# Shaping a nanobody against a SnoaL-like domain

The target is a SnoaL-like domain-containing protein from Gammaproteobacteria: MLSTLTHFHGAIGWKRRLLVLLAVVMAASSPLQADPAGNQAMAIQSGLDGEAARTAIAFQQALRDGNAETARRLLADDVYIYEGKGVERSADEYAHHHMPGDMAFLKSLSFTPLEHRVREAGDMAYSVAKTRLQGQYKGKDIDLISVETLVLARTGNGWKIVHIHWSHG

The starting binder is a 116-residue nanobody (VHH): QVQLQESGGGLVQPGGSLRLSCAASGDVSNIFFMGWYRQSPGKQRELVATILSFGKTIHVYSVKGRFTISRENAKNAWYLQMNSLKPEDTGVYYCHAMFFTFGESWGQGTQVTVSS

This is the structural model for those sequences.
Amino acid sequence: MLSTLTHFHGAIGWKRRLLVLLAVVMAASSPLQADPAGNQAMAIQSGLDGEAARTAIAFQQALRDGNAETARRLLADDVYIYEGKGVERSADEYAHHHMPGDMAFLKSLSFTPLEHRVREAGDMAYSVAKTRLQGQYKGKDIDLISVETLVLARTGNGWKIVHIHWSHG
Amino acid sequence: QVQLQESGGGLVQPGGSLRLSCAASGDVSNIFFMGWYRQSPGKQRELVATILSFGKTIHVYSVKGRFTISRENAKNAWYLQMNSLKPEDTGVYYCHAMFFTFGESWGQGTQVTVSS
């Protein structure tokens, strides 16, 4: 959202700029993020018991909590992060340029998980998540579907995120 | 349905080189990443290297600096260049594709044998 607002000069509503910012949300059945009555449709949850899934969930929670140290630690140093027209090619680049804005954006929103599926294939894993984001940010109403794709790898000391693609609409 | 065909395996002396090829047929537009796995005698299949659709490569520690995964888009082909081969690299090498739709495909495997 923040990085793309400065590039748009058209009559297009700001919702397209939000599409760039917002693919950061993990679907979780956590009482802290979801309706405590647990009335989300959880039929689109699979593969969430493994260590790669726990890594994906911890990363999303770290972003929501503003925990930059934990979020940075779960990223591979050379992670690629794609969102809209932007890309970061290292965890440090993301941490210094876009992560603070992502955390500020997420802080004021509520999250309704719609889908989270993780598949491990040996030392590689693939995570997809859809989440509805709702609330207000800088005086504007937010109601978006965030889509997140992660690739995770275990090449040494535990699972790390090696690739992120975020989109929303 | 995507089908994968490996080639380039064989017998090589320690310190030698081989280049494995993986040719894909069918609709490759949904491939998210391609990788090479190997199965050594008596062991489980393990990751060797992966290349993502955006070009990022990942190599496991035991092959880093010796093996290089690459892609040739015009031929829908993926390669594993294996240099400084060791007897421990002996095994069956499999090409693997993971799709954006959570599907996967495996090749049939190609034997690599490193011995004097």

The site lies mainly on the target's β-strands, with some loop residues alongside. Numbering runs sequentially along each chain rather than following an antibody scheme, and every substitution is in the binder. All structures and binding effects here are computed, not measured.

## Round 1

Problem: The starting design has no reliable modelled placement, so its contacts are unknown. If it acquires F32V+F102P, in CDR1 and CDR3, which way does predicted binding move?

Solution: Upward, most likely, and this variant becomes the current lead. V32 rests against target Y126, while P102 only grazes target R119. The substitutions arrive together, so neither can take the credit alone.

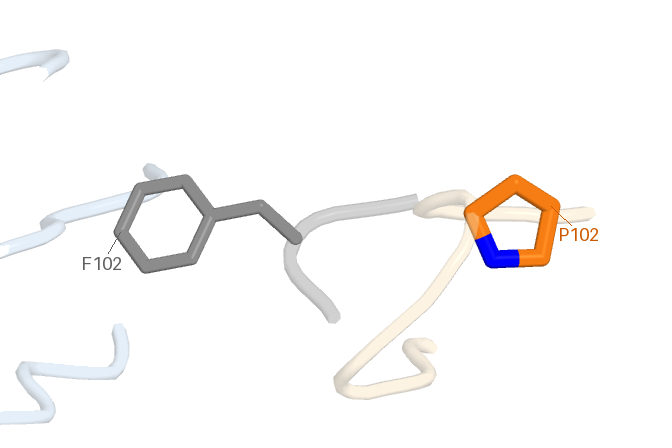
F102P is shown with the old binder laid onto the new pose, the old side chain gray and the new one orange; target residues, blue in the close-ups, are too distant to appear here. The close-ups each come from a single predicted structure, whose polar contacts are dashed; the text goes by what most predictions agree on, which may be fewer bonds.

## Round 2

Problem: T50, in CDR2, lies against target M124. How is T50S expected to compare with the current lead?

Solution: Binding is likely improved, and S50 is carried forward. Serine still touches target M124, so the contacts do not explain the gain. Dropping a methyl group may ease a tight fit.

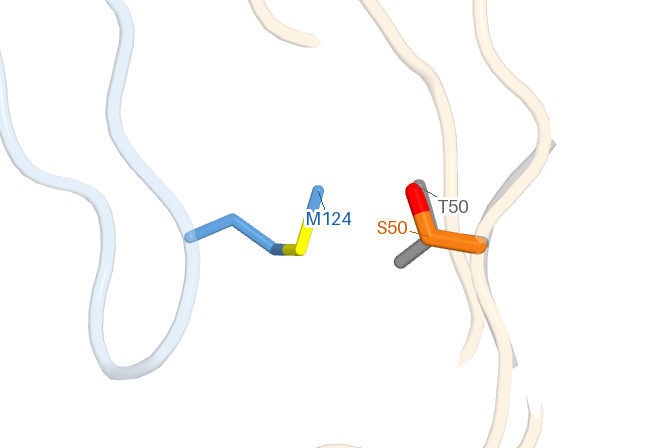
T50S is shown beside target M124.

## Round 3

Problem: S50 now provides that contact with target M124. Does S50G sacrifice predicted binding strength?

Solution: Yes, a great deal, so serine stays. Glycine makes no lasting contact, and binder V32 loses target Y126. Binder Y37 moves its hydrogen bond from the backbone of target A121 to that of D123. Position 50 seems to need a small side chain, with none at all letting the interface slip.

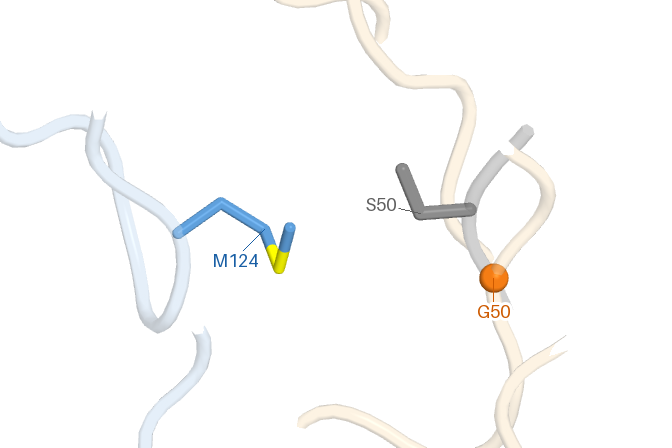
S50G is shown beside target M124.

## Round 4

Problem: V32, in CDR1, rests against target Y126. Is the nanobody predicted to bind better with V32I?

Solution: No, about the same, and the current lead keeps valine. Isoleucine meets the same tyrosine, although binder F100 loses its packing there. Either branched, nonpolar side chain appears to suit the ring.

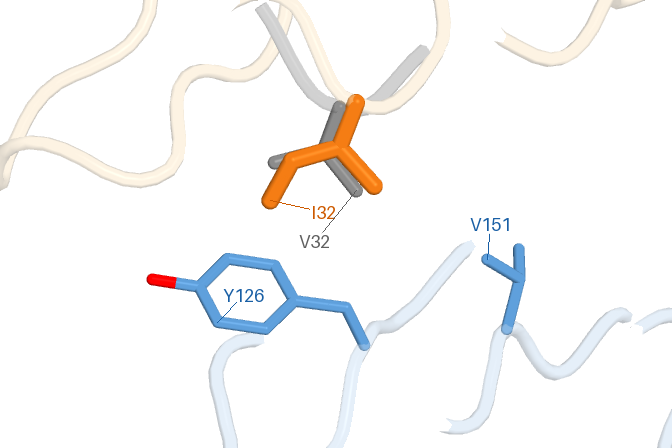
V32I is shown with target Y126 and V151.

## Round 5

Problem: M98, in CDR3, sits against target R119 and Y126. Suppose M98R is present: does the nanobody become a poorer binder in the model?

Solution: Yes, a far poorer one, and methionine is retained. The variant cannot be placed reliably. Methionine can lie along an arginine's hydrocarbon stem, whereas a second arginine probably brings like charges together.

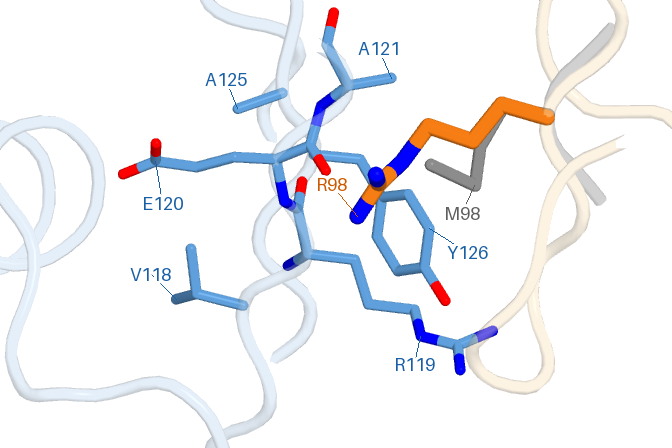
M98R, laid onto the earlier design's pose, is shown with nearby target residues including R119 and Y126.

## Round 6

Problem: H96, at the base of CDR3, only brushes target A121. If the current lead acquires H96D, where does predicted binding go?

Solution: Sharply downward, so histidine stays. No dependable binding arrangement emerges. Losing such a light contact hardly explains this, but a negative charge may be costly in a sheltered spot or may disturb the loop's base.

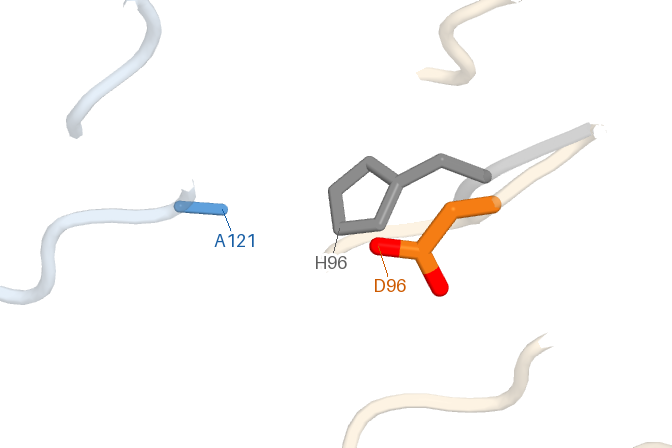
H96D is shown beside target A121.

## Round 7

Problem: F99, in CDR3, lightly touches target R119 and Y126. What binding outcome is expected from F99Y?

Solution: Binding is likely impaired, and the substitution is dropped. Y99 forms a backbone hydrogen bond to target Y126, but neighbouring binder F100 loses its packing with target Y126 and V128. The loop may rearrange at a cost the new bond cannot repay.

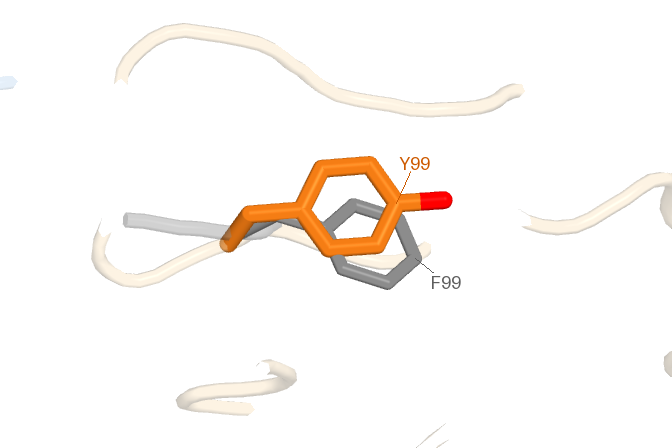
F99Y is shown with no target residue near enough to draw.

## Round 8

Problem: F33, in CDR1, covers target M124, A125, Y126 and V151, while G103, in CDR3, grazes target R119. Does F33A+G103P give up predicted strength?

Solution: Yes, and neither is kept. A33 scarcely reaches target M124, and P103 still only grazes target R119. Binder V32 and L47 also lose their packing on the target. Removing the broad ring is a plausible cause, though proline could contribute by stiffening CDR3.

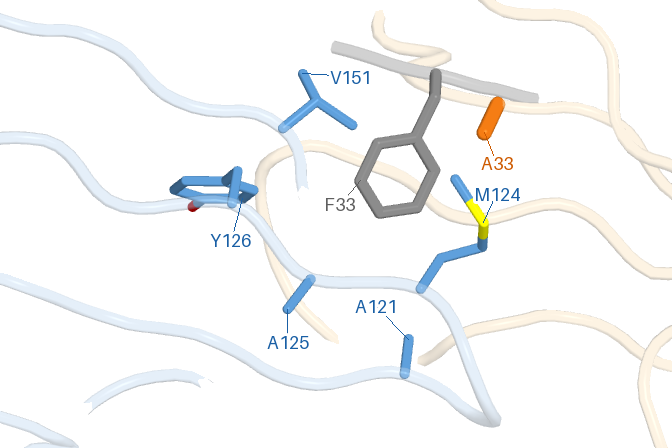
F33A is shown with target A121, M124, A125, Y126 and V151.

## Round 9

Problem: I58, in CDR2, nestles against target M124 and V162. Does the model bind the target better with I58P?

Solution: No, far worse, so isoleucine remains. The variant finds no convincing position on the target. Proline offers less nonpolar reach and lacks a backbone NH, so it may spoil both the packing and the local binder structure.

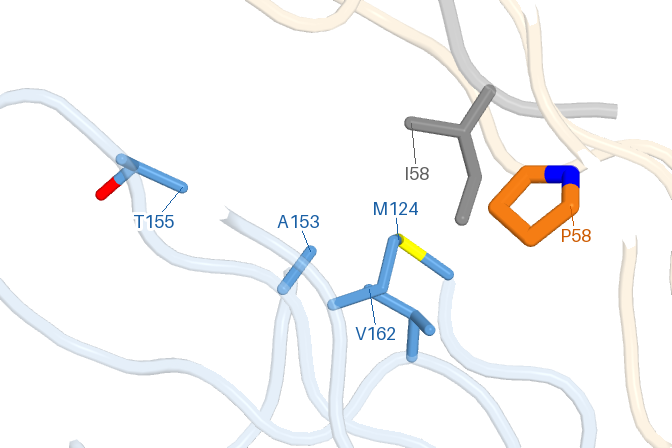
I58P is shown with target M124, A153, T155 and V162.

## Round 10

Problem: L52, in CDR2, leans on target V151 and H163. With L52S, is the nanobody expected to be a poorer binder?

Solution: Yes, much poorer, and leucine stays. The modelled placement becomes unreliable. Short, polar serine probably cannot cover the surface that leucine shields from water.

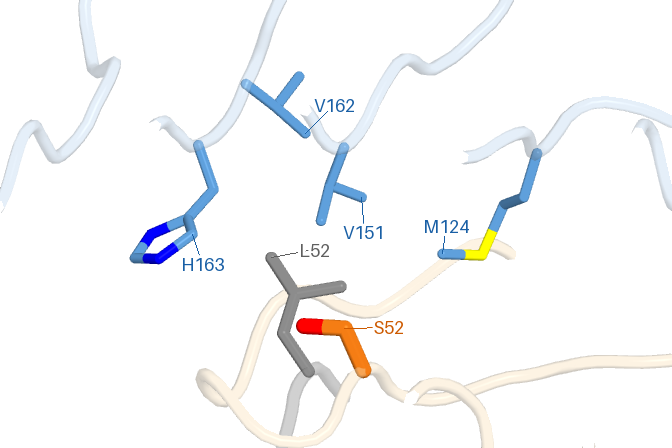
L52S is shown with target M124, V151, V162 and H163.

## Round 11

Problem: The F33 ring spans target M124, A125, Y126 and V151. If the current lead takes F33N, which way does predicted binding move?

Solution: Downward, so phenylalanine is retained. Asparagine keeps only target M124, and binder Y37 shifts its hydrogen bond to the backbone of target D123, as it does with F33A+G103P. This single substitution supports the inference that the patch needs a broad, nonpolar side chain.

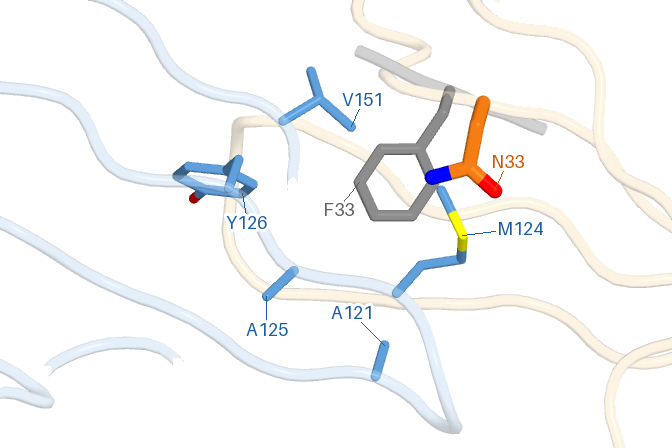
F33N is shown with target A121, M124, A125, Y126 and V151.

## Round 12

Problem: L52 contacts target V151 and H163, and E104, in CDR3, skims target A121. How is L52E+E104V expected to compare with the current lead?

Solution: Binding is likely severely impaired, and both are discarded. The complex has no trustworthy arrangement. As with serine, a polar residue at 52 probably suits this surface poorly, but the effect of E104V cannot be separated out.

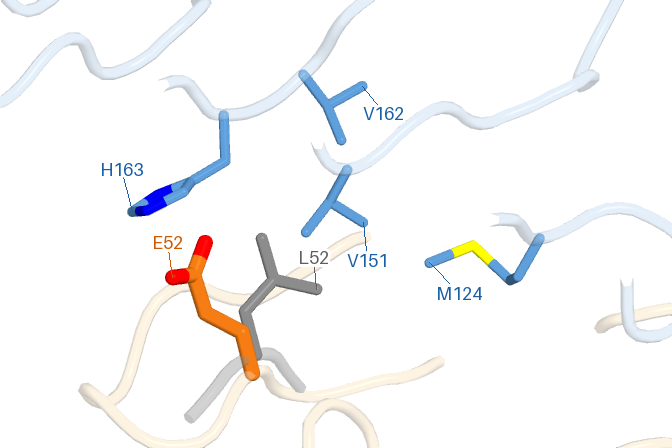
L52E, laid onto the earlier design's pose, is shown with target M124, V151, V162 and H163.

## Round 13

Problem: In the current lead, P102 of CDR3 makes a backbone hydrogen bond to target R119. Does P102F, which restores the starting residue, sacrifice predicted strength?

Solution: No, it improves greatly, giving a new current lead. The binder shifts, and F102 keeps the hydrogen bond while lying across target R117, V118, R119, Y126 and V128. Binder E104 gains a salt bridge with target R119, and binder F54 reaches target Y80.

The ring probably anchors CDR3 among the arginine stems and nonpolar groups. In hindsight, round 1 may owe its gain to V32 rather than proline.

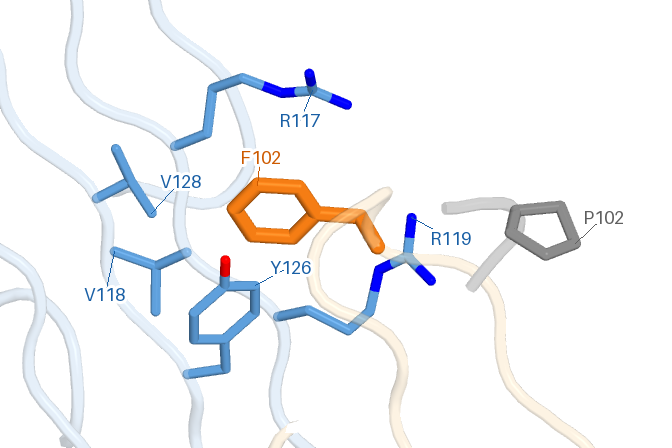
P102F is shown with target R117, V118, R119, Y126 and V128, the old binder laid onto the new pose.

## Round 14

Problem: F54, in CDR2, meets target Y80, Y82 and H163, while F102 covers target R117 through R119, Y126 and V128. Is binding predicted to be better with F54S+F102W?

Solution: No, worse, and both phenylalanines stay. Tryptophan preserves the contacts at 102, but S54 hardly reaches its former partners. Lost aromatic packing at 54 is the likelier cause, though neither substitution is tested alone.

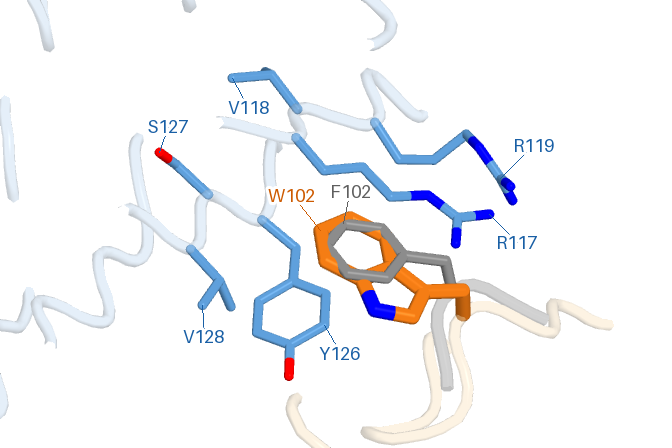
F102W is shown with target R117, V118, R119, Y126, S127 and V128.

## Round 15

Problem: M34, in CDR1, has no persistent target contact. F100, in CDR3, rests against target Y126 and hydrogen-bonds to it through the backbone. Does M34L+F100L make a poorer predicted binder?

Solution: No, a better one, and both join the current lead. L34 stays clear of the target, and L100 keeps the hydrogen bond without the packing. Binder K56 also loses contact with target V162. The contacts do not account for the gain, which could come from either substitution.

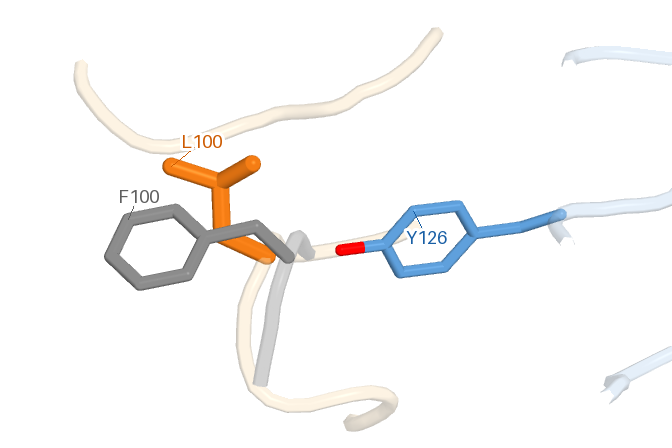
F100L is shown beside target Y126.

## Round 16

Problem: In CDR2, F54 touches target Y80, Y82 and H163. K56 lies against target Y80 and forms a salt bridge with target D78, plus a hydrogen bond to its backbone. Where does predicted binding move with F54Y+K56Y?

Solution: Downward, most likely, so the current lead stands. Y54 loses target Y80. Y56 touches target D78 and Y80 and hydrogen-bonds to D78, but a neutral tyrosine cannot form the salt bridge. Either loss could be responsible.

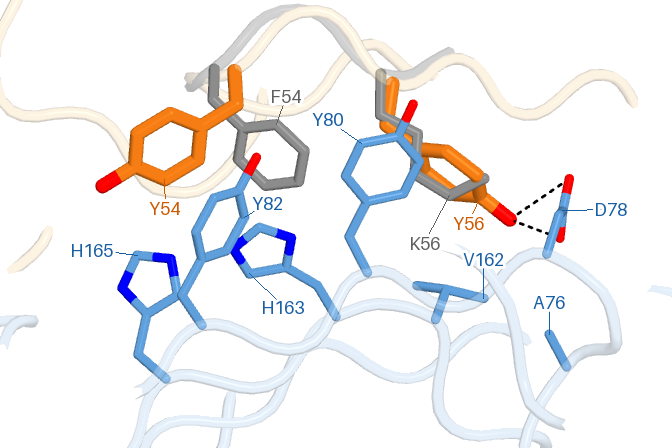
F54Y+K56Y is shown with nearby target residues including D78, Y80, Y82 and H163.

## Round 17

Problem: In CDR3, F99 grazes target Y126, while F102 lies across target R117 through R119, Y126 and V128. What binding outcome is expected from F99R+F102Y?

Solution: Binding is likely heavily impaired, and neither is kept. R99 remains peripheral, and Y102 only brushes target R119. Binder L100 trades its hydrogen bond for packing, and binder E104 loses its salt bridge. The added hydroxyl may fit poorly, or the new positive charge near target R119 may displace the loop.

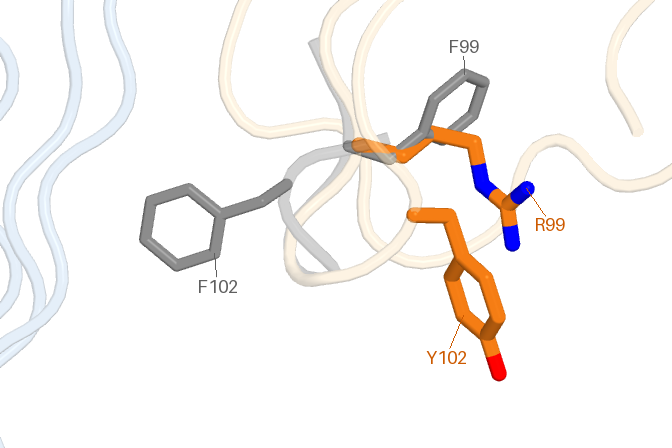
F99R+F102Y is shown with the old binder laid onto the new pose and no target residue near enough to draw.

## What the target asks of a binder

The best design comes from round 15 and carries F32V+M34L+T50S+F100L. It is predicted to bind far better than the start, with a confidently modelled interface.

Its sequence is: QVQLQESGGGLVQPGGSLRLSCAASGDVSNIVFLGWYRQSPGKQRELVASILSFGKTIHVYSVKGRFTISRENAKNAWYLQMNSLKPEDTGVYYCHAMFLTFGESWGQGTQVTVSS

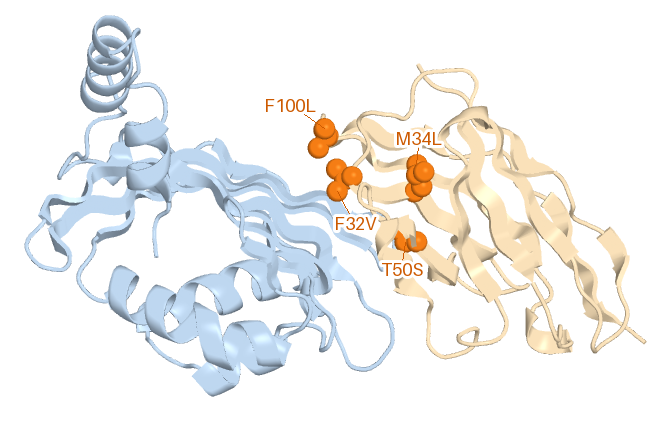
The final complex shows the target in pale blue, the binder in pale orange and the side chains that differ from the start as orange spheres.

The predictions favor nonpolar cover for the target's strands. Binder F102 lies across target R117 through R119, Y126 and V128, with M98 and a branched residue at 32 also meeting Y126. Binder F33 and I58 and the small S50 surround target M124, while F54 faces target Y80, Y82 and H163. Leucine is favored at 52, although it makes no steady contact in the final model, and L34 and L100 are favored as a pair.

Polar contacts complete the modelled interface. Binder K56 pairs with target D78, and binder E104 with target R119. Binder Y37, L47, L100 and F102 make hydrogen bonds involving backbone atoms with target A121, D123, Y126 and R119, respectively.

The predictions argue against small or polar replacements at 33 and 52, glycine at 50, proline at 58 or 102, aspartate at 96, arginine at 98 and tyrosine at 99. They also favor leaving F54 and K56 in place, though that evidence comes only from paired substitutions.